# Substitutions in a minibinder against a Knr4/Smi1-like protein

The target was a Knr4/Smi1-like domain-containing protein from Bacteroidota.

Target sequence: MTNNFKNKVDSYLSSEIGKLFIRYKNDAKDIDYTEKELGITIDDALKYVLLTYGGAYIGVDLSPCSKDPNNKNQETILDYTKSIRDYYKETNVCHSIQSGYVISIEGNGDIIFIDSENKVKIFYHDTNEEELLAKNFESFIIDSISIV

The site included a nonpolar helical patch (Ile17, Leu20 and Phe21) and a second patch around Ile84, Tyr87 and Ile105. It also offered the backbone of Gly107 and Asn108 and the charged loop residues Arg23 and Glu75.

The starting binder had 85 residues and met this site with its second and third helices and the loop between them.

Starting sequence: SALEEILRAGEEAHRRLSALVARLKAEGRTPESDLATAEPFLGYAKRVIDSLKRDPNGPFVRAQMIFLNEVIIIVRRIYDFLAAQ

The two are predicted to dock like this:
Amino acid sequence: MTNNFKNKVDSYLSSEIGKLFIRYKNDAKDIDYTEKELGITIDDALKYVLLTYGGAYIGVDLSPCSKDPNNKNQETILDYTKSIRDYYKETNVCHSIQSGYVISIEGNGDIIFIDSENKVKIFYHDTNEEELLAKNFESFIIDSISIV
Amino acid sequence: SALEEILRAGEEAHRRLSALVARLKAEGRTPESDLATAEPFLGYAKRVIDSLKRDPNGPFVRAQMIFLNEVIIIVRRIYDFLAAQ
Repeated sequence: MTNNFKNKVDSYLSSEIGKLFIRYKNDAKDIDYTEKELGITIDDALKYVLLTYGGAYIGVDLSPCSKDPNNKNQETILDYTKSIRDYYKETNVCHSIQSGYVISIEGNGDIIFIDSENKVKIFYHDTNEEELLAKNFESFIIDSISIV
Repeated sequence: SALEEILRAGEEAHRRLSALVARLKAEGRTPESDLATAEPFLGYAKRVIDSLKRDPNGPFVRAQMIFLNEVIIIVRRIYDFLAAQ
């Protein structure tokens, strides 16, 4: 994780408005469990955000690894990745998700995920197309909060 | 049903924040930068509500309902922030 990323995210979420986007701080053991269950290594910059700010809104609605005890309907990266891998395995599309993990679900059902090469992609459920959004998680978030 | 409940909650949260924003704009005493925080989330709420109404049996309805719940939480926080101004 670069200092540029850390400084930009901390600055974004420390403002009066940004504080409204902070969620339940995740537990490192839930991040470790997610990695074990999915056979993945979660990006270090994503771990920083989850441990410090939870599944915060930072230009995108990030899924958490730890459920907020006050939000029992919440689903995690583990929950989404398992269900999405099963669904797309059955329908034989979005093959990259089988070794990747979901980090956000758009309101229309499109997924944002990180593949096995640490690239950030979107999968459009209506056209069955993958699109590269960013070369890595840090670039994706920096771009997302810069547009706002 | 759970879908009907979350749609009702979303519409109410959207309506309340929209009305507050309109009232604060008319009063002219709230910074435009504060009012602008509401616009993206009112948009997110409206779009997912419309999507769920249009296709209530789609394959991602459960995920869309969870997304709407998360947006409602933020919309309510923005409401409280603006109402405290």

All structures were generated by modelling, and the effects on binding were predicted from those structures rather than measured. Each variant was made from, and compared with, the best design so far, called the template. All substitutions were in the binder.

## 1. Arg77 to Met

Arg77, in helix 3, hydrogen-bonded to the target backbone at Leu20 and Ile22. With methionine in its place, computed binding went down. Met77 lay against Leu20, but its side chain cannot donate hydrogen bonds, and nonpolar contact apparently did not make up for their loss.

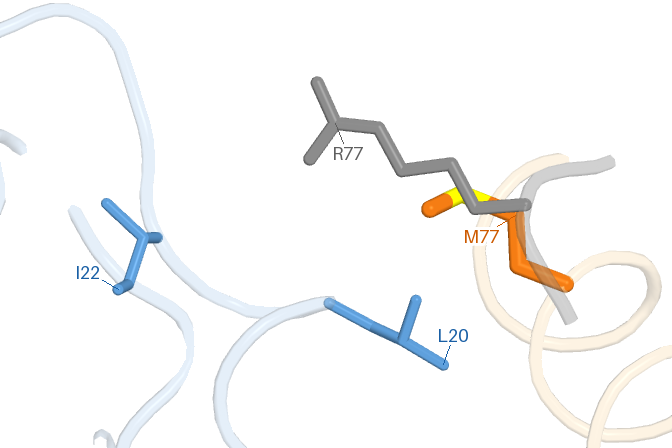
Arg77 to Met, with the old side chain in gray, the new one in orange and target Leu20 and Ile22 in blue. The close-ups each come from a single predicted structure, whose polar contacts are dashed; only those that persist from model to model count as bonds in the text.

## 2. Phe41 to Arg

Phe41, in helix 2, rested against target Phe21 and Tyr57. The arginine variant was predicted to bind worse. Arg41 still touched both rings and added a hydrogen bond to target Tyr12, while binder Tyr44 lost its bond to Tyr57. A charged group probably suited these aromatic surroundings less well than a phenyl ring.

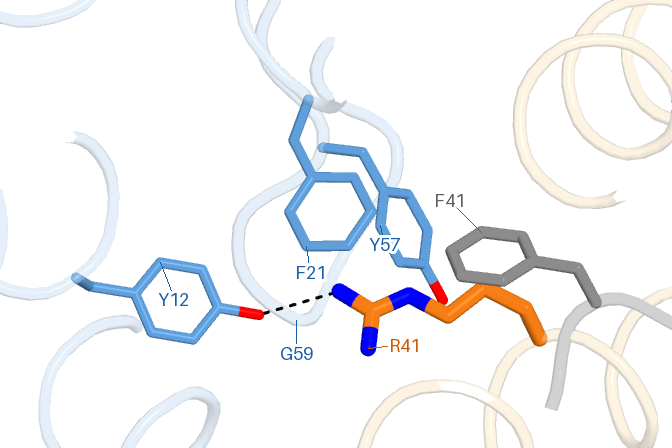
Phe41 to Arg, with target Tyr12, Phe21, Tyr57 and Gly59.

## 3. Phe60 to Ser

From the binder's loop, Phe60 contacted target Tyr87, Tyr88, Gly109 and His125. Computed binding fell sharply with serine. The variant could not be placed reliably on the target, so its contacts were unknown. A small polar side chain would presumably leave this largely nonpolar patch uncovered.

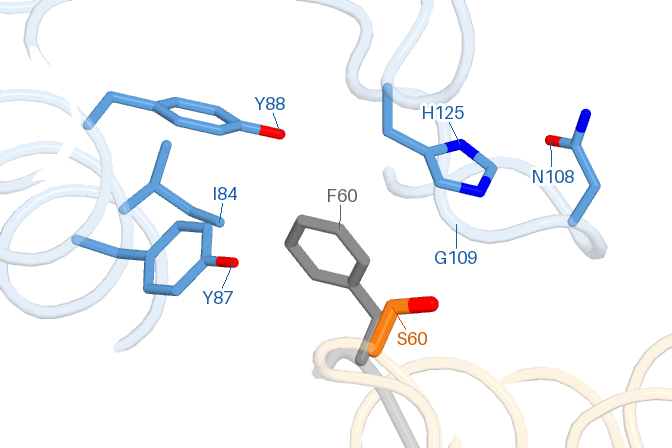
Phe60 to Ser, with target Ile84, Tyr87, Tyr88, Gly109 and His125.

## 4. Arg77 to Phe

This substitution put an aromatic ring in place of the arginine that bonded to the backbone of target Leu20 and Ile22. The variant was predicted to bind far worse, and its position on the target was uncertain. Like methionine, phenylalanine lacks a side-chain hydrogen-bond donor, and its rigid bulk may have added to the penalty.

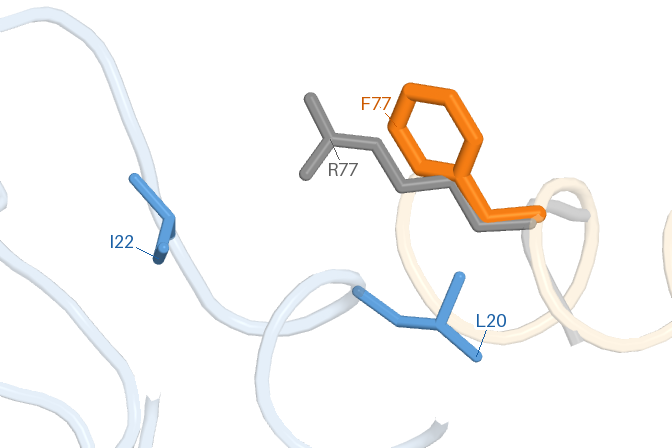
Arg77 to Phe, laid onto the template's pose, with target Leu20 and Ile22.

## 5. Phe60 to Ile

Isoleucine replaced the loop phenylalanine that touched target Tyr87, Tyr88, Gly109 and His125. Computed binding went down steeply, and no dependable model of the complex emerged. Nonpolar character alone thus seemed insufficient here. Isoleucine is shorter than phenylalanine and branches next to the backbone, either of which might have spoiled the fit.

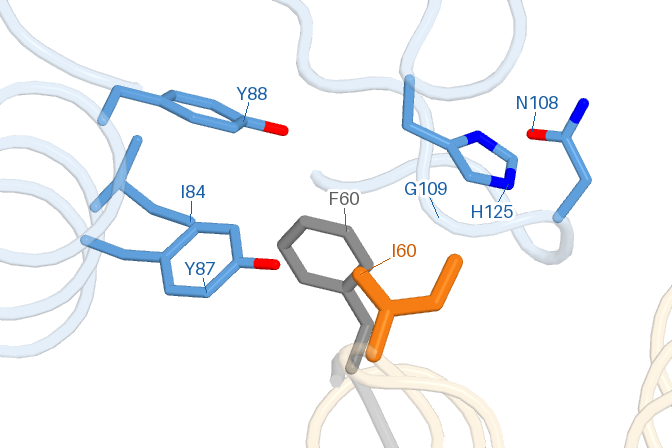
Phe60 to Ile, beside target Ile84, Tyr87, Tyr88, Gly109 and His125.

## 6. Phe41 to Lys

The ring of Phe41, which met target Phe21 and Tyr57, was exchanged for a flexible, positively charged chain. This variant was predicted to bind worse. Its placement was too uncertain to assign contacts, but together with the arginine result it suggested that the target's aromatic pair favored an uncharged partner.

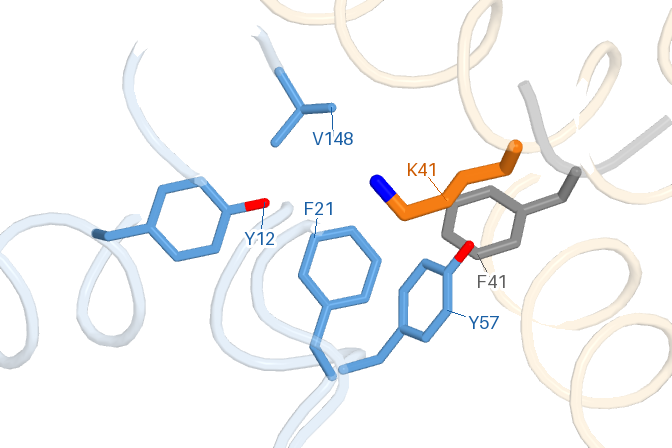
Phe41 to Lys, with target Tyr12, Phe21, Tyr57 and Val148.

## 7. Ile66 to Thr

Ile66, in helix 3, leaned on target Glu75. Threonine left computed binding about the same, and the template was retained. Thr66 kept that contact, suggesting that a smaller, more polar branched side chain could serve equally well beside a charged residue.

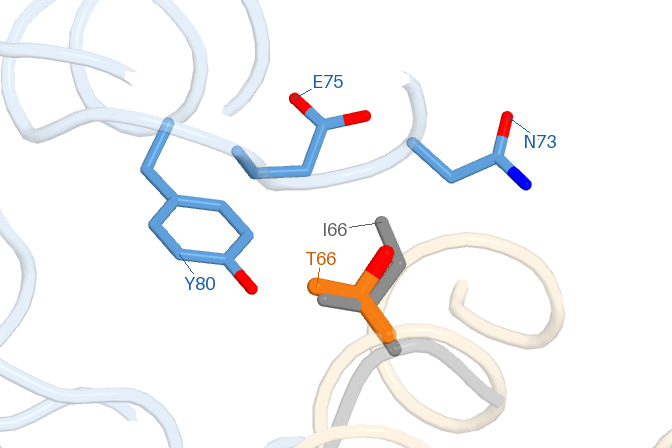
Ile66 to Thr, with target Asn73, Glu75 and Tyr80.

## 8. Phe60 to Met

Methionine took the place of the loop ring lying against target Tyr87, Tyr88, Gly109 and His125. Computed binding went up, and this variant became the template. Met60 kept these contacts except that with His125, so added contacts did not explain the gain. Its long, unbranched, nonpolar chain may have reached surface that serine and isoleucine could not, while adapting to it more readily than a rigid ring.

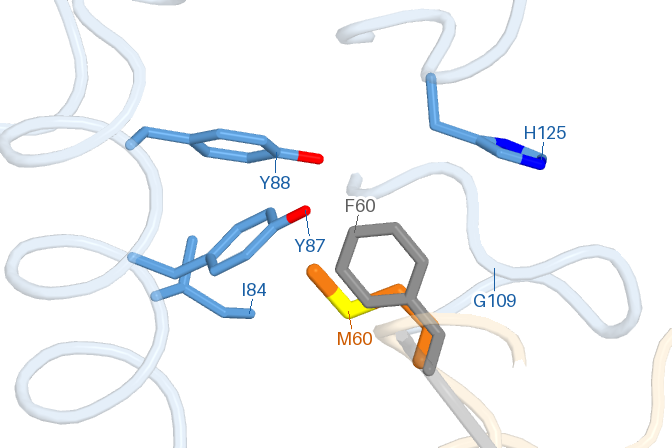
Phe60 to Met, with target Ile84, Tyr87, Tyr88, Gly109 and His125.

## 9. Ile78 to Leu

Ile78, in helix 3, only grazed target Leu20. The leucine variant was predicted to bind worse. Leu78 reached target Ile17 and Phe21, but elsewhere binder Tyr44 lost its hydrogen bond to target Tyr57, and binder Arg62 its salt bridge to target Glu75. Accommodating leucine may have shifted the binder at the expense of other contacts.

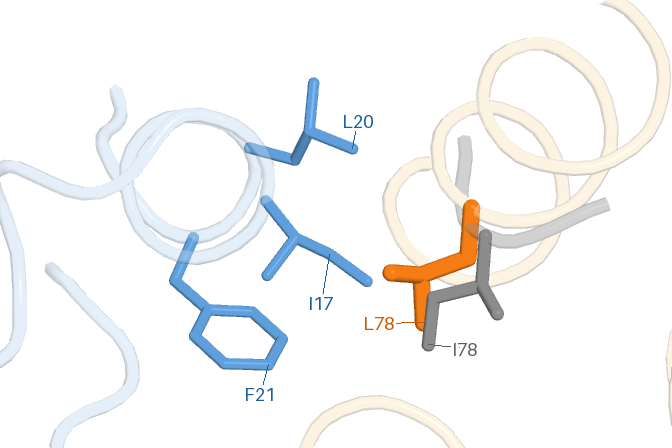
Ile78 to Leu, with target Ile17, Leu20 and Phe21.

## 10. Glu70 to Arg

Glu70, in helix 3, formed a salt bridge with target Arg23 and a hydrogen bond with target Asn71. Reversing its charge lowered computed binding. Arg70 paired with target Asp61 and bonded to the backbone of target Glu75, but it also sat close to Arg23. Replacing attraction with repulsion there probably outweighed the new interactions.

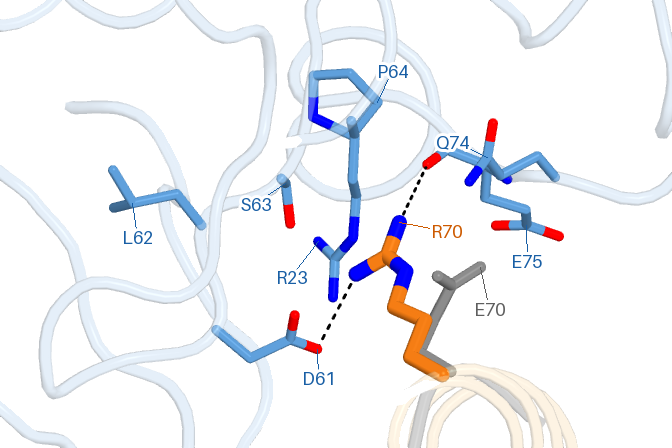
Glu70 to Arg, among target residues including Arg23, Asp61, Gln74 and Glu75.

## 11. Arg62 to Pro

Arg62, near the start of helix 3, made a salt bridge with target Glu75. With proline, the design was predicted to bind worse. Pro62 had no consistent contact with the target, and loss of the charge pair was the simplest explanation.

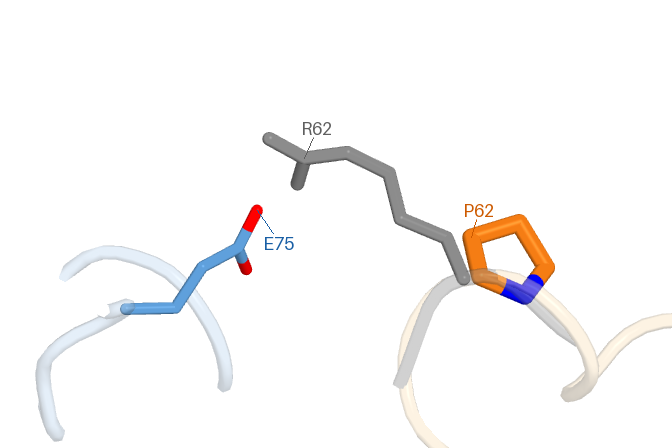
Arg62 to Pro, with target Glu75.

## 12. Phe81 to Arg

Near the end of helix 3, Phe81 touched target Glu16, Ile17 and Leu20. Computed binding was essentially unchanged with arginine, and the substitution was not carried forward. Arg81 stayed against Glu16 and Ile17, gave up Leu20 and formed a salt bridge with Glu16. The new charge pair may have offset the lost nonpolar contact.

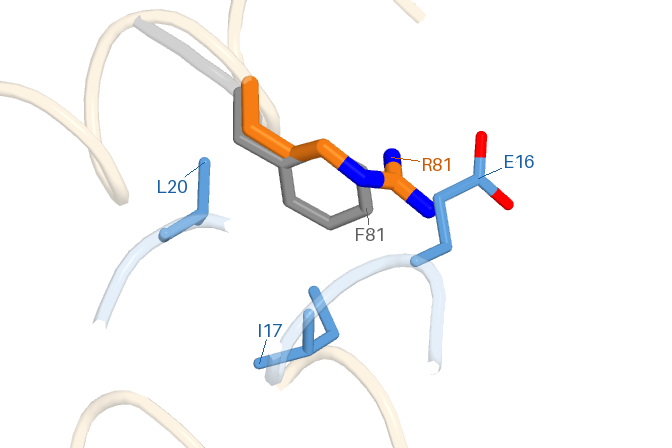
Phe81 to Arg, with target Glu16, Ile17 and Leu20.

## 13. Val48 to Ile

Val48, in helix 2, sat against target Gly107. The isoleucine variant was predicted to bind far better and became the template, carrying Met60 with it. Ile48 still touched Gly107, and because glycine leaves the backbone exposed, the extra carbon may have filled space above it. One helical turn away, binder Tyr44 traded its hydrogen bond to target Tyr57 for one to the backbone of target Ile105 and gained contact with Glu106. Binder Thr37 also reached target Phe21, so better seating of the whole helix may have contributed.

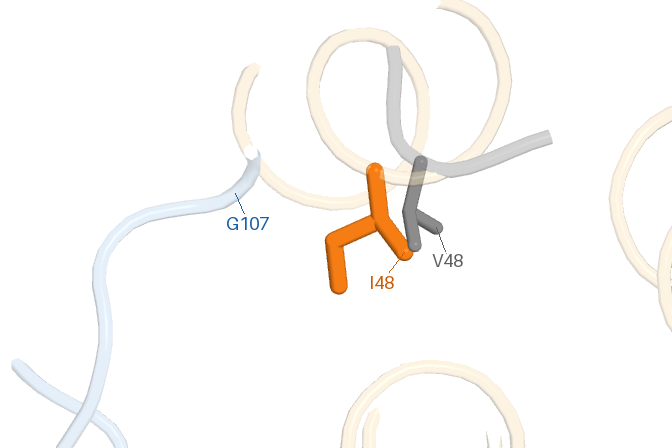
Val48 to Ile, with target Gly107.

## 14. Phe67 to Val

In the new template, Phe67 of helix 3 contacted target Asp61, Tyr80, Ser104 and Ile105. Computed binding rose with valine, which joined Ile48 and Met60 in the template. Val67 touched only Ile105, and some contacts of the binder's loop and helix 3 were lost. In helix 2, however, Asp34, Thr37 and Arg47 gained contacts with target Ile17, Tyr12 and Gly107, respectively. Removing the bulky ring may have let that helix settle closer.

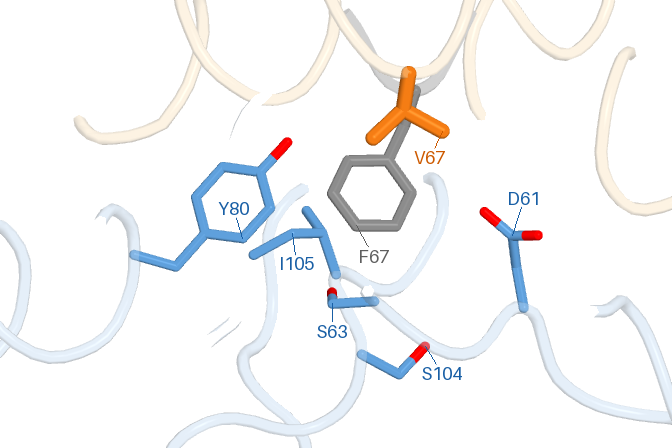
Phe67 to Val, with target Asp61, Ser63, Tyr80, Ser104 and Ile105.

## 15. Arg62 to Phe

Arg62 still paired with target Glu75 in this template. Substituting phenylalanine brought computed binding down. Like proline, the ring found no lasting partner on the target. That such different side chains both fared worse pointed to the missing salt bridge as the cause.

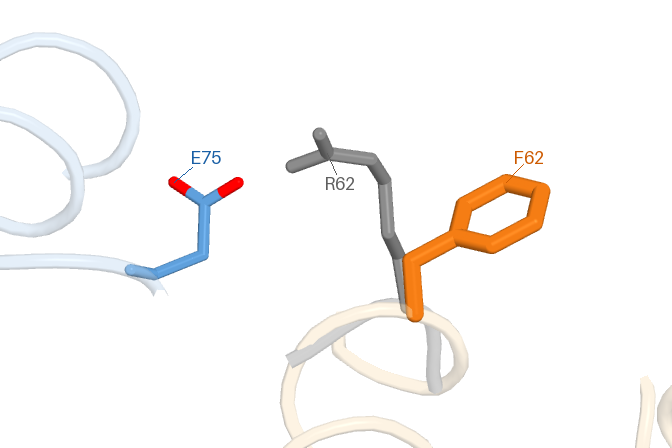
Arg62 to Phe, with target Glu75.

## 16. Glu70 to Tyr

Glu70 now lay against target Gln74 while keeping its salt bridge with target Arg23. The tyrosine variant was predicted to bind much worse. Tyr70 touched Arg23 but offered it no opposite charge, and binder Asp34 and Thr37 lost contacts farther away. As with the arginine variant, the result suggested that a negative charge mattered here.

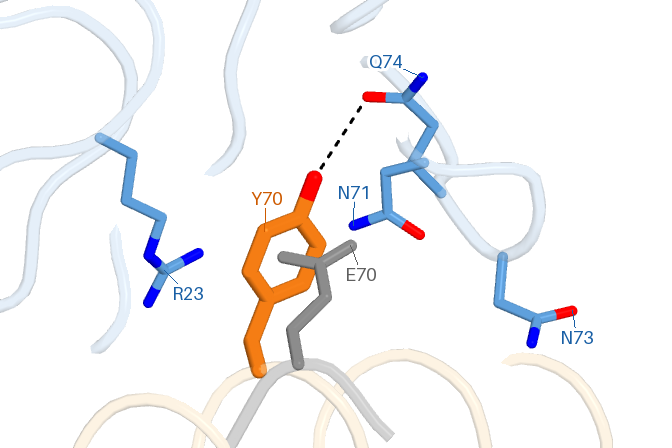
Glu70 to Tyr, with target Arg23, Asn71, Asn73 and Gln74.

## 17. Tyr44 to Glu

Tyr44, in helix 2, spanned target Tyr57, Asp61, Glu106 and Gly107 and hydrogen-bonded to the backbone of Ile105. Computed binding went down with glutamate. Glu44 merely brushed Gly107, so the broad packing and the hydrogen bond were both gone. These losses probably explained the decline, and a negative charge near Asp61 and Glu106 may also have been unfavorable.

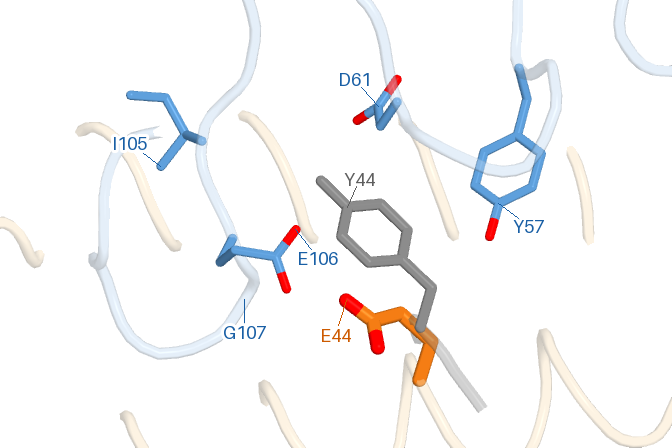
Tyr44 to Glu, with target Tyr57, Asp61, Ile105, Glu106 and Gly107.

## 18. Ile78 to Leu

This substitution was repeated in the current template, where Ile78 rested on target Leu20. The variant was again predicted to bind worse. Leu78 contacted target Ile17, Leu20 and Phe21, but binder Thr37, Met60 and Leu82 parted from target Tyr12, Ile111 and Ile17, respectively. In both templates, wider local contact seemed to come at a cost to the overall fit.

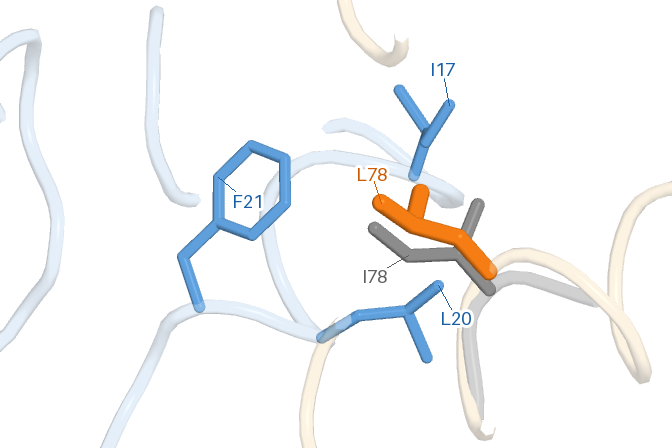
Ile78 to Leu, beside target Ile17, Leu20 and Phe21.

## 19. Ser51 to Asp

Ser51, in helix 2, touched target Asn108 and hydrogen-bonded to its backbone. Aspartate lowered computed binding. Asp51 made only glancing contact with target Gly107 and Asn108, and the hydrogen bond disappeared. A larger, charged group that cannot donate a hydrogen bond was probably a poor match for this stretch of backbone.

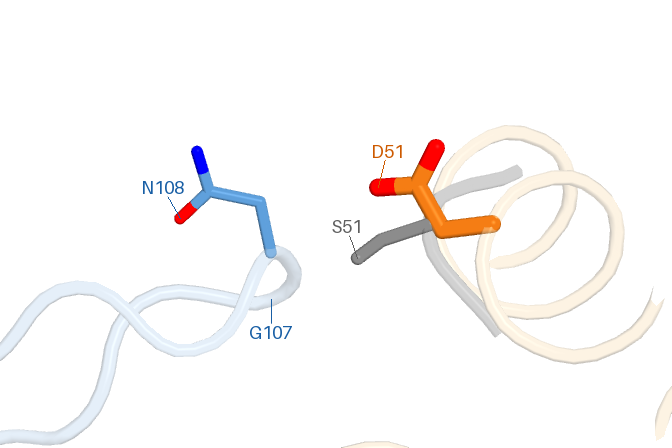
Ser51 to Asp, with target Gly107 and Asn108.

## Final design and preferences of the target

The best design overall was variant 14, which combined Val48 to Ile, Phe60 to Met and Phe67 to Val. It was predicted to bind far better than the starting design, and its interface was modelled with confidence.

Final sequence: SALEEILRAGEEAHRRLSALVARLKAEGRTPESDLATAEPFLGYAKRIIDSLKRDPNGPMVRAQMIVLNEVIIIVRRIYDFLAAQ

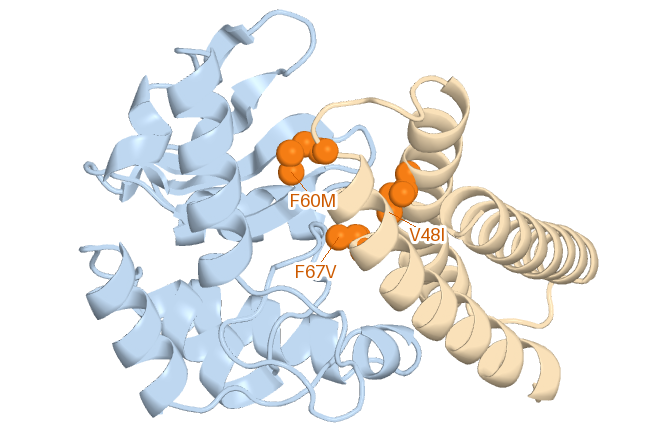
The final complex, with the target in pale blue, the binder in pale orange and the substituted side chains Ile48, Met60 and Val67 as orange spheres.

The predictions favored nonpolar side chains of particular shapes: isoleucine at binder position 48 over target Gly107, flexible methionine at 60 against target Ile84, Gly109 and Ile111, and compact valine at 67 beside target Ile105. Aromatic residues at 41 and 44, around target Phe21 and Tyr57, fared better than the charged alternatives tried, and isoleucine was preferred to leucine at 78.

Among polar positions, the predictions favored binder Glu70 opposite target Arg23 and binder Arg62 opposite target Glu75, along with binder Ser51 and Arg77 for hydrogen bonds to the target backbone. Positions 66 and 81 tolerated threonine and arginine, respectively, without benefit.

The changes to avoid, by these predictions, were breaking those salt bridges or backbone bonds, placing charge at 41 or 44, and using serine or isoleucine at 60. Wider contact by a single side chain was an unreliable guide: at positions 67 and 78, computed binding was better with the residue that touched less of the target.